# Editing a minibinder against a Corynebacterium enzyme

The target is cytokinin riboside 5'-monophosphate phosphoribohydrolase from Corynebacterium.

Target sequence: MLECMKSVAVYCGSAFGLSPKYKEAAQTLGAELAARGITLVYGGGNVGLMGTVADAALEAGGEVTGVIPRQLVDREMAHPRLTRLEVVDTMAQRKTRMEQLSEAFICLPGGIGTLEEITEVLCMQQLGHIDSPVGLIDIDGFWSPFKDLLAQFAATGFIKQRYVDAIVLDEDPAAVLDKFAGWSPLGPKWAE

Starting minibinder: SERIRRIAEELLRVIVGRFSKYLENYDREEFLQILENISKMQGREEDAERILRQWLRDYFRKRGVDVDERDLEEMVDIAMEYRRRAQ

Backbone model:
């Protein structure tokens, strides 16, 4: 997929974290997506980095779709100003719906929920169910330990190295998006 | 869409006319956006109603406006009627 990206899923924390750089990265990513005419697809909440990336995209004139499970509406505070808000029954449905709506996937810093979400995408990528790039916004090395864990899986023979190498890692959201333009589908191992 | 925005503008006129004591210095565009977004929201009616109540309470709380609970529920009821027309 070269320059055809119309929507990007963003996974991130519902908190801000301790570094102001996390919020700044969320603001930059939201604004970059809007400037490129790319719809932001995210969890639908109005707290922490979730609210930050959505606000930045909206302020820059972009389109924002949120997907929020009903049990999290109060905790994540459904964002009132999105272009589109979809309410789903479960966390599993949120993940599936965001995957269906998105042509690429980016993680900002976050916690276990963020990790769980991107790990599902990576699993689906290896199974051939998702044929789209994954990027990690690696502020101050935030995602480097995760990349190292995946490298260990590859070194010990549980994942092919190409799936680890294909993950885009950069501190700069614009650089991640630029690198997606050159990303090529990985395919299953039996594909030509 | 143009249709949903027209419905939201009609709803705004009804809400402002009926609850003017809470809306003397309101942000027209922000309030209209709330009404438009609930009208186009996908999902179960009870979920939309709960979210609308949350959005309205937050809107008024941020502005220091103390809305009587009965009036808030009436606003929600009216808006949900218009949402059904938009669906």
């Amino acid at each position: 997929m070269l320059e055809c990206m119309k929507s990007v899923a963003v996974y991130c924390g519902s908190a801000f974290g301790l570094s102001p750089k996390y919020k700044e990265a969320a603001q930059t990513l939201g604004a970059e997506l809007a400037a490129r005419g790319i719809t932001l697809v995210y969890g639908g909440g109005n707290v922490g980095l979730m609210g930050t990336v959505a606000d930045a995209a909206l302020e820059a004139g972009g389109e924002v779709t949120g997907v929020i499970p009903r049990q999290l509406v109060d905790r994540e505070m459904a964002h009132p100003r999105l272009t589109r808000l979809e309410v789903v029954d479960t966390m599993a449905q949120r993940k599936t719906r965001m995957e269906q709506l998105s042509e690429a996937f980016i993680c900002l810093p976050g916690g276990i929920g963020t990790l769980e979400e991107i790990t599902e995408v990576l699993c689906m990528q290896q199974l051939g169910h998702i044929d789209s790039p994954v990027g990690l916004i690696d502020i101050d090395g935030f995602w480097s330990p995760f990349k190292d864990l995946l490298a260990q899986f590859a070194a010990t023979g549980f994942i092919k190295q190409r799936y680890v190498d294909a993950i885009v890692l950069d501190e700069d959201p614009a650089a991640v998006l630029d690198k997606f333009a050159g990303w090529s589908p990985l395919g299953p191992k039996w594909a030509e | 869409s143009e249709r949903i925005r027209r419905i939201a503008e009609e709803l705004l006129r009804v809400i402002v006319g009926r609850f003017s004591k809470y809306l003397e210095n309101y942000d027209r565009e922000e309030f209209l956006q709330i009404l438009e977004n609930i009208s186009k929201m996908q999902g179960r009616e009870e979920d939309a109603e709960r979210i609308l109540r949350q959005w309205l309470r937050d809107y008024f709380r941020k502005r220091g406006v103390d809305v009587d609970e009965r009036d808030l529920e009436e606003m929600v009821d009216i808006a949900m009627e218009y949402r059904r027309r938009a669906q």

Every structure and every effect on binding below is a computational prediction, not a measurement.

## Q42→V and E81→R

Binder Q42, in a loop, only grazes target R84, L85, E86 and V87. Binder E81, in helix 4, has no lasting target contact. Do Q42→V and E81→R tighten or loosen the modelled complex?

They tighten it, and this mutant becomes the reference, the design that further edits build on and are compared with. V42 forms backbone-to-backbone hydrogen bonds with target L85 and V87 and rests against E86. Binder R81 stays off the interface, and Q54 leaves target M77. Pairing with the target strand probably explains the gain, though neither edit is tested alone.

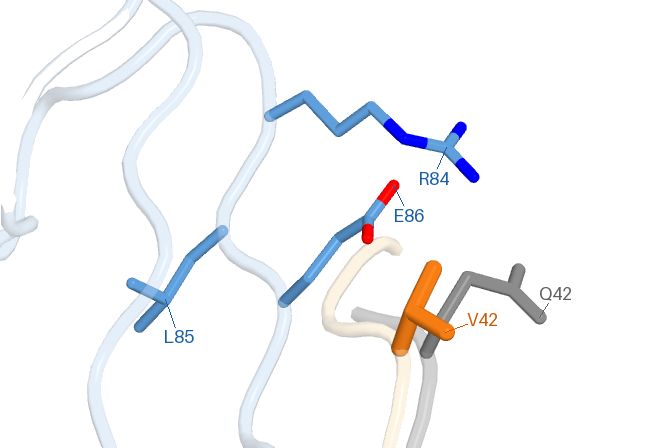
Q42→V beside target R84, L85 and E86, with the old side chain gray, the new one orange and target residues blue. Dashes in these pictures mark polar contacts in a single prediction; the text goes by what most predictions agree on, which may be fewer bonds.

## V42→Y

Binder V42 now pairs with the target strand and touches its E86. After V42→Y, does predicted binding go down?

Yes, it goes down, so valine stays. Y42 keeps the backbone bonds and the E86 contact, and also leans on target R84. These contacts do not explain the loss.

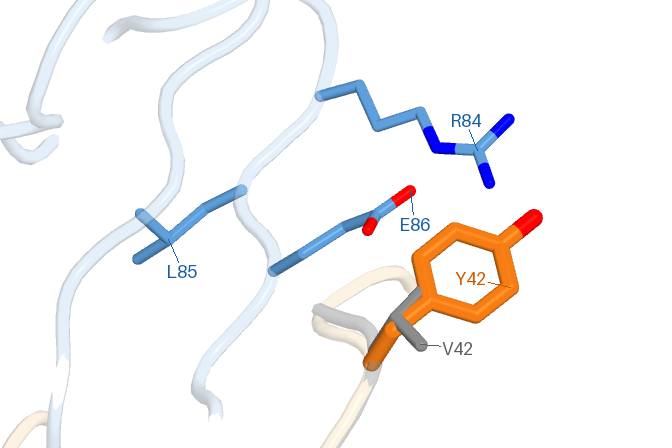
V42→Y with target R84, L85 and E86.

## M41→R and V42→S

Binder M41, next to the strand-pairing V42, lies against target L85 and V87. True or false: M41→R with V42→S changes predicted binding very little?

False; predicted binding deteriorates sharply, and the mutant cannot be placed reliably on the target. A charge beside hydrophobic side chains may be costly, and serine favors an extended backbone less than valine does, but the effects cannot be separated.

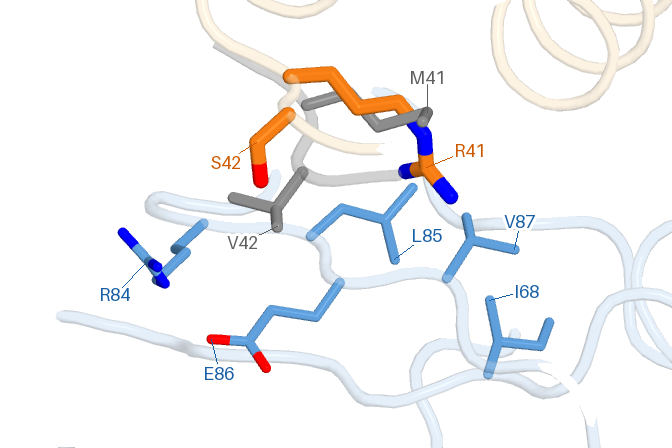
M41→R and V42→S, overlaid on the reference pose, with target I68, R84, L85, E86 and V87.

## M41→W and V42→L

M41→W and V42→L put larger hydrophobic residues on the same binder loop, along target L85, E86 and V87. What is your best estimate: is binding strengthened, weakened or preserved?

Greatly weakened, by the computed estimate, and no trustworthy binding arrangement emerges. Hydrophobicity alone appears insufficient. Tryptophan may be too bulky here, although leucine could share the blame.

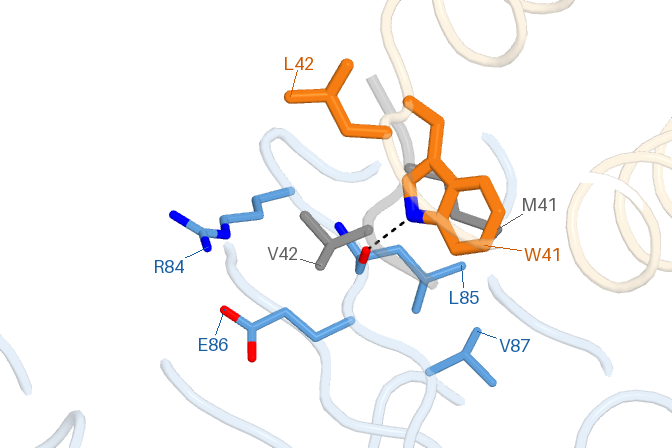
M41→W and V42→L with target R84, L85, E86 and V87.

## D47→E

Binder D47, in helix 3, touches target R70 and V87 and forms a salt bridge with that arginine. D47→E keeps the charge and adds a methylene group. Does this mutant retain, exceed or fall short of the reference's predicted binding?

It falls short. E47 still touches the same residues, but the salt bridge disappears, and binder R44 no longer rests on target R70. The longer side chain probably carries its charge out of position.

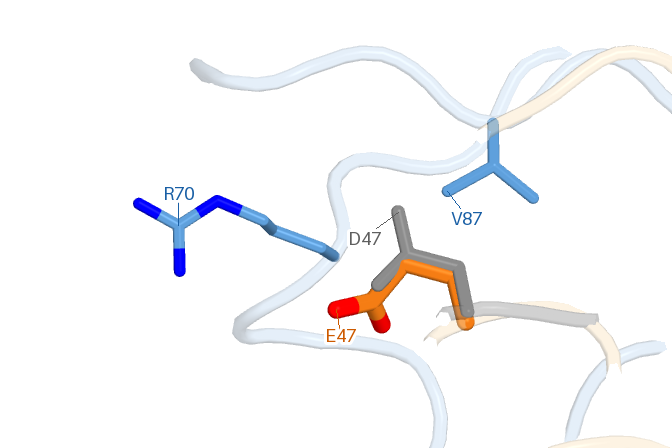
D47→E with target R70 and V87.

## R44→S and W55→I

Binder loop residue R44 forms a salt bridge with target D89 while lying against the like-charged R70. Binder W55, in helix 3, hydrogen-bonds to the backbone of target A78 and nestles against H79, P80 and L85. Is modelled complex formation favored or disfavored by R44→S and W55→I?

Disfavored. S44 makes no persistent contact, and I55 reaches only target P80. Contacts appear between binder N37 and the target L82 backbone, binder I51 and target L85, and binder Q54 and target M77. They apparently cannot offset the combined loss of the salt bridge and tryptophan's broad, hydrogen-bonding ring.

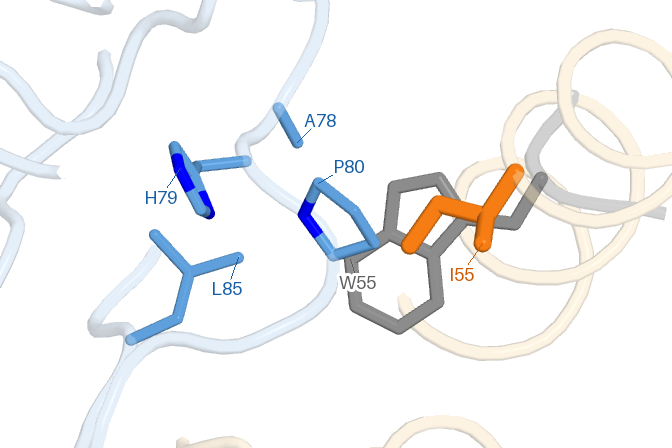
W55→I with target A78, H79, P80 and L85.

## K40→H, V42→Y, R44→E and I51→F

Binder K40, in helix 2, hydrogen-bonds to the target T83 backbone. V42 pairs with the target strand, R44 bridges to target D89, and I51, in helix 3, touches target V73 and A78. Do K40→H, V42→Y, R44→E and I51→F tighten or loosen the modelled complex?

They loosen it greatly, leaving no dependable structure to inspect. Glutamate might repel target D89 and phenylalanine might crowd its neighbors, but no single edit can be blamed.

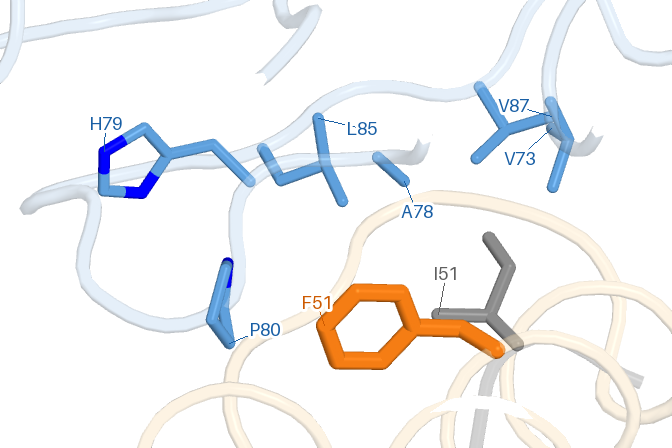
I51→F, overlaid on the reference pose, with target V73, A78, H79, P80, L85 and V87.

## M41→I, V42→Y, Q54→V and W55→L

Binder M41 and V42 line the target strand from L85 to V87. In helix 3, Q54 hydrogen-bonds to target D74, while W55 covers the target loop around P80. After M41→I, V42→Y, Q54→V and W55→L, does predicted binding drop?

No, it stays about level, and the reference is kept. I41 and V54 only brush their former partners, and L55 holds just target P80. However, Y42 keeps the strand pairing and both touches and hydrogen-bonds to target R84. Target L85 also gains a backbone-to-backbone bond with binder K40 and a contact with binder I51. A closer fit along the strand may compensate for the losses.

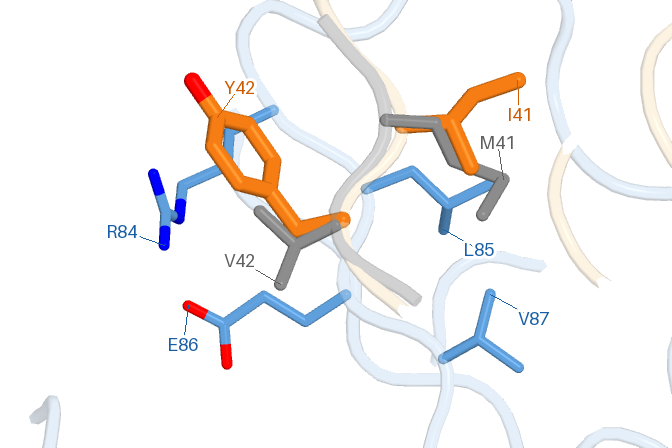
V42→Y and M41→I with target R84, L85, E86 and V87.

## Q54→Y

The amide of binder Q54 hydrogen-bonds to target D74. True or false: Q54→Y makes little difference to predicted binding?

False; the prediction worsens. Y54 gives up that bond and settles against target M77. At this partly polar spot, the ring's contact seems a poor trade for the amide's.

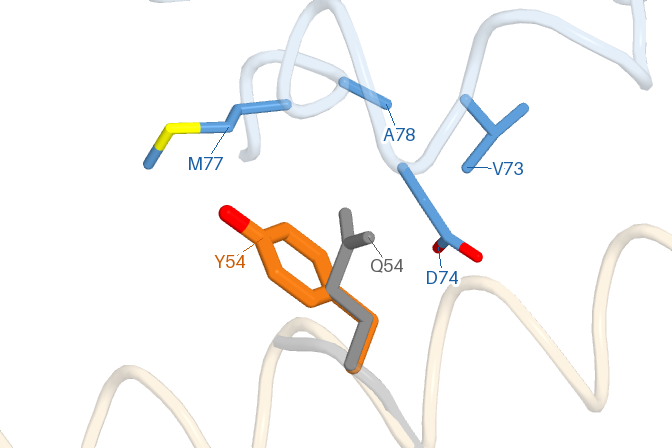
Q54→Y with target V73, D74, M77 and A78.

## M41→Q and Q54→I

M41→Q makes the binder's contact with target L85 and V87 polar, while Q54→I makes its partner for target D74 hydrophobic. Would you estimate that this strengthens, weakens or preserves binding?

It weakens predicted binding by a wide margin. Q41 hydrogen-bonds to the target L85 backbone, but binder V42 loses its strand pairing and W55 leaves target L85. I54 touches target V73, D74 and M77, and binder D58 also meets M77. The lost pairing is a plausible cause, perhaps because glutamine competes for the strand's backbone, though neither edit is isolated.

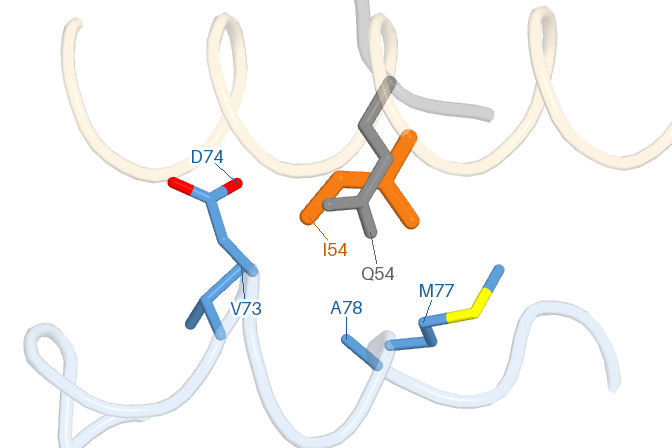
Q54→I with target V73, D74, M77 and A78.

## G43→A

Binder loop residue G43 has only a glancing contact with target V87. Does the G43→A mutant retain, exceed or fall short of the reference's predicted binding?

It exceeds it and becomes the new reference. A43 sits against target V87. The added methyl group probably fills a small hydrophobic gap, and it may also make the loop less floppy.

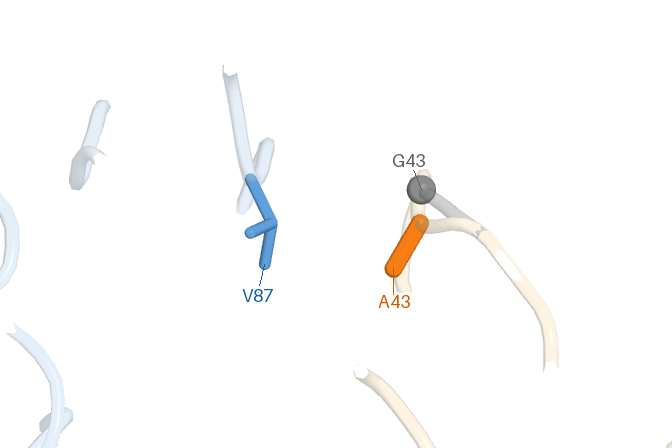
G43→A with target V87.

## N37→Q and D66→E

Binder N37, in helix 2, hydrogen-bonds to the backbone of target P80 and L82. Binder D66, in a loop, has no stable target contact. Do N37→Q and D66→E favor or disfavor complex formation in the model?

They disfavor it. Q37 keeps only the L82 bond, and E66 remains uninvolved. Binder W55 adds packing against target A78, but Q54 loses its bonds to target D74 and the A78 backbone. The longer amide may fit less well in these surroundings.

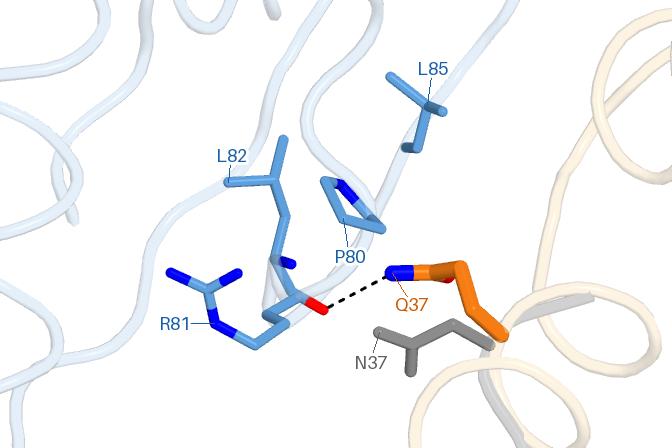
N37→Q with target P80, R81, L82 and L85.

## K40→R, M41→Q, R44→L and D77→E

Binder K40 bonds to the target T83 backbone, M41 touches target L85 and V87, and R44 pairs with target D89. Binder D77, in helix 4, has no regular target partner. Do K40→R, M41→Q, R44→L and D77→E tighten or loosen the computed complex?

They loosen it severely, and the binder's placement becomes uncertain. Leucine cannot form the salt bridge, and M41→Q again accompanies a large loss, so both are suspects.

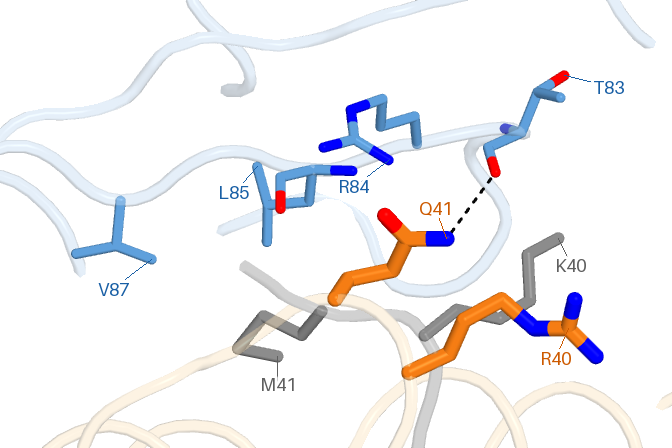
M41→Q and K40→R with target T83, R84, L85 and V87.

## N37→Q

Here N37→Q comes alone, lengthening the binder side chain that bonds to the backbone of target P80 and L82. Does predicted binding fall?

Yes, it falls. Q37 again bonds only to L82. Binder Q54 loses its bond to the target A78 backbone, while W55 gains packing there. The earlier loss therefore needs no help from D66→E, and the missing hydrogen bonds are a likely reason.

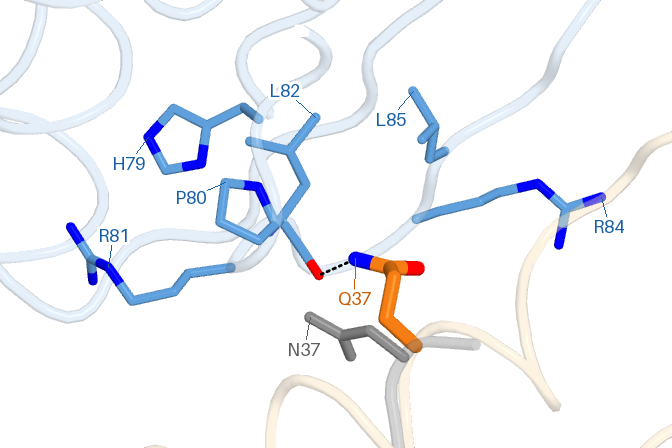
N37→Q with target H79, P80, R81, L82, R84 and L85.

## Q33→A, N37→Q, I38→A and I78→L

In binder helix 2, Q33 skims target P80 and R81, and N37 bonds to the backbone of target P80 and L82. Binder I38, beside it, and I78, in helix 4, make no sustained target contact. True or false: Q33→A, N37→Q, I38→A and I78→L together hardly change predicted binding?

False; predicted binding improves, and all these edits are kept. Q37 now bonds to the backbone of target P80 as well as L82. Binder A33 still only skims the target, and binder A38 and L78 stay clear. W55 gains packing on target A78, while M41 leaves target V87 and Q54 loses its bonds to target D74 and A78. Since N37→Q alone is unfavorable, its companions matter. Smaller neighbors may let helix 2 settle so that glutamine fits, but the contacts do not fully explain the gain.

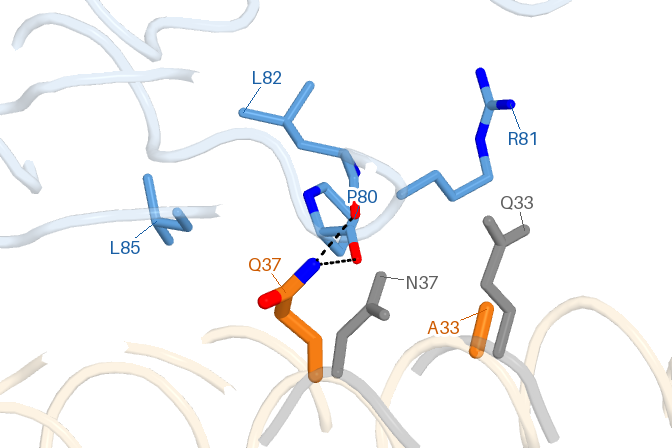
N37→Q and Q33→A with target P80, R81, L82 and L85.

## The resulting design

That last mutant is the best overall, with far better predicted binding than the start and a confidently modelled interface. It carries Q33→A, N37→Q, I38→A, Q42→V, G43→A, I78→L and E81→R.

Final sequence: SERIRRIAEELLRVIVGRFSKYLENYDREEFLAILEQASKMVAREEDAERILRQWLRDYFRKRGVDVDERDLEEMVDLAMRYRRRAQ

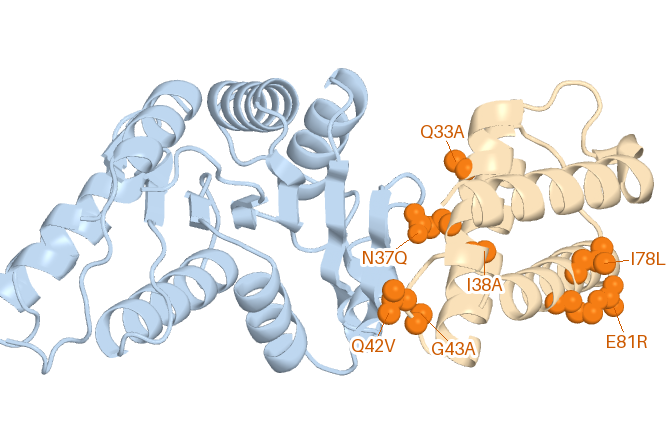
The whole final complex, with the target pale blue, the binder pale orange and side chains that differ from the start as orange spheres.

## What this target wants from a binder

The predictions favor a binder loop that pairs its backbone with target L85 and V87. They prefer flexible, hydrophobic methionine at binder position 41, valine at 42 and alanine at 43. Every large predicted loss includes an edit at 41 or 42, always alongside other changes.

Around that loop, they favor matched charges: binder R44 with target D89, the short binder D47 with target R70, and binder R50, never edited, with target D74. Hydrophobic binder I51 meets target V73, and aromatic W55 spans target A78 to P80 and L85. Binder K40 and an amide at 37 supply hydrogen bonds to the target backbone, with glutamine at 37 favored only alongside its accompanying edits.

The predictions argue against charged, polar or very bulky residues at binder position 41, a longer acid at 47, a lone change to tyrosine at 42 or 54, and removing R44 and W55 together. Context still counts: an edit predicted to hurt alone can belong to a combination that holds level or improves.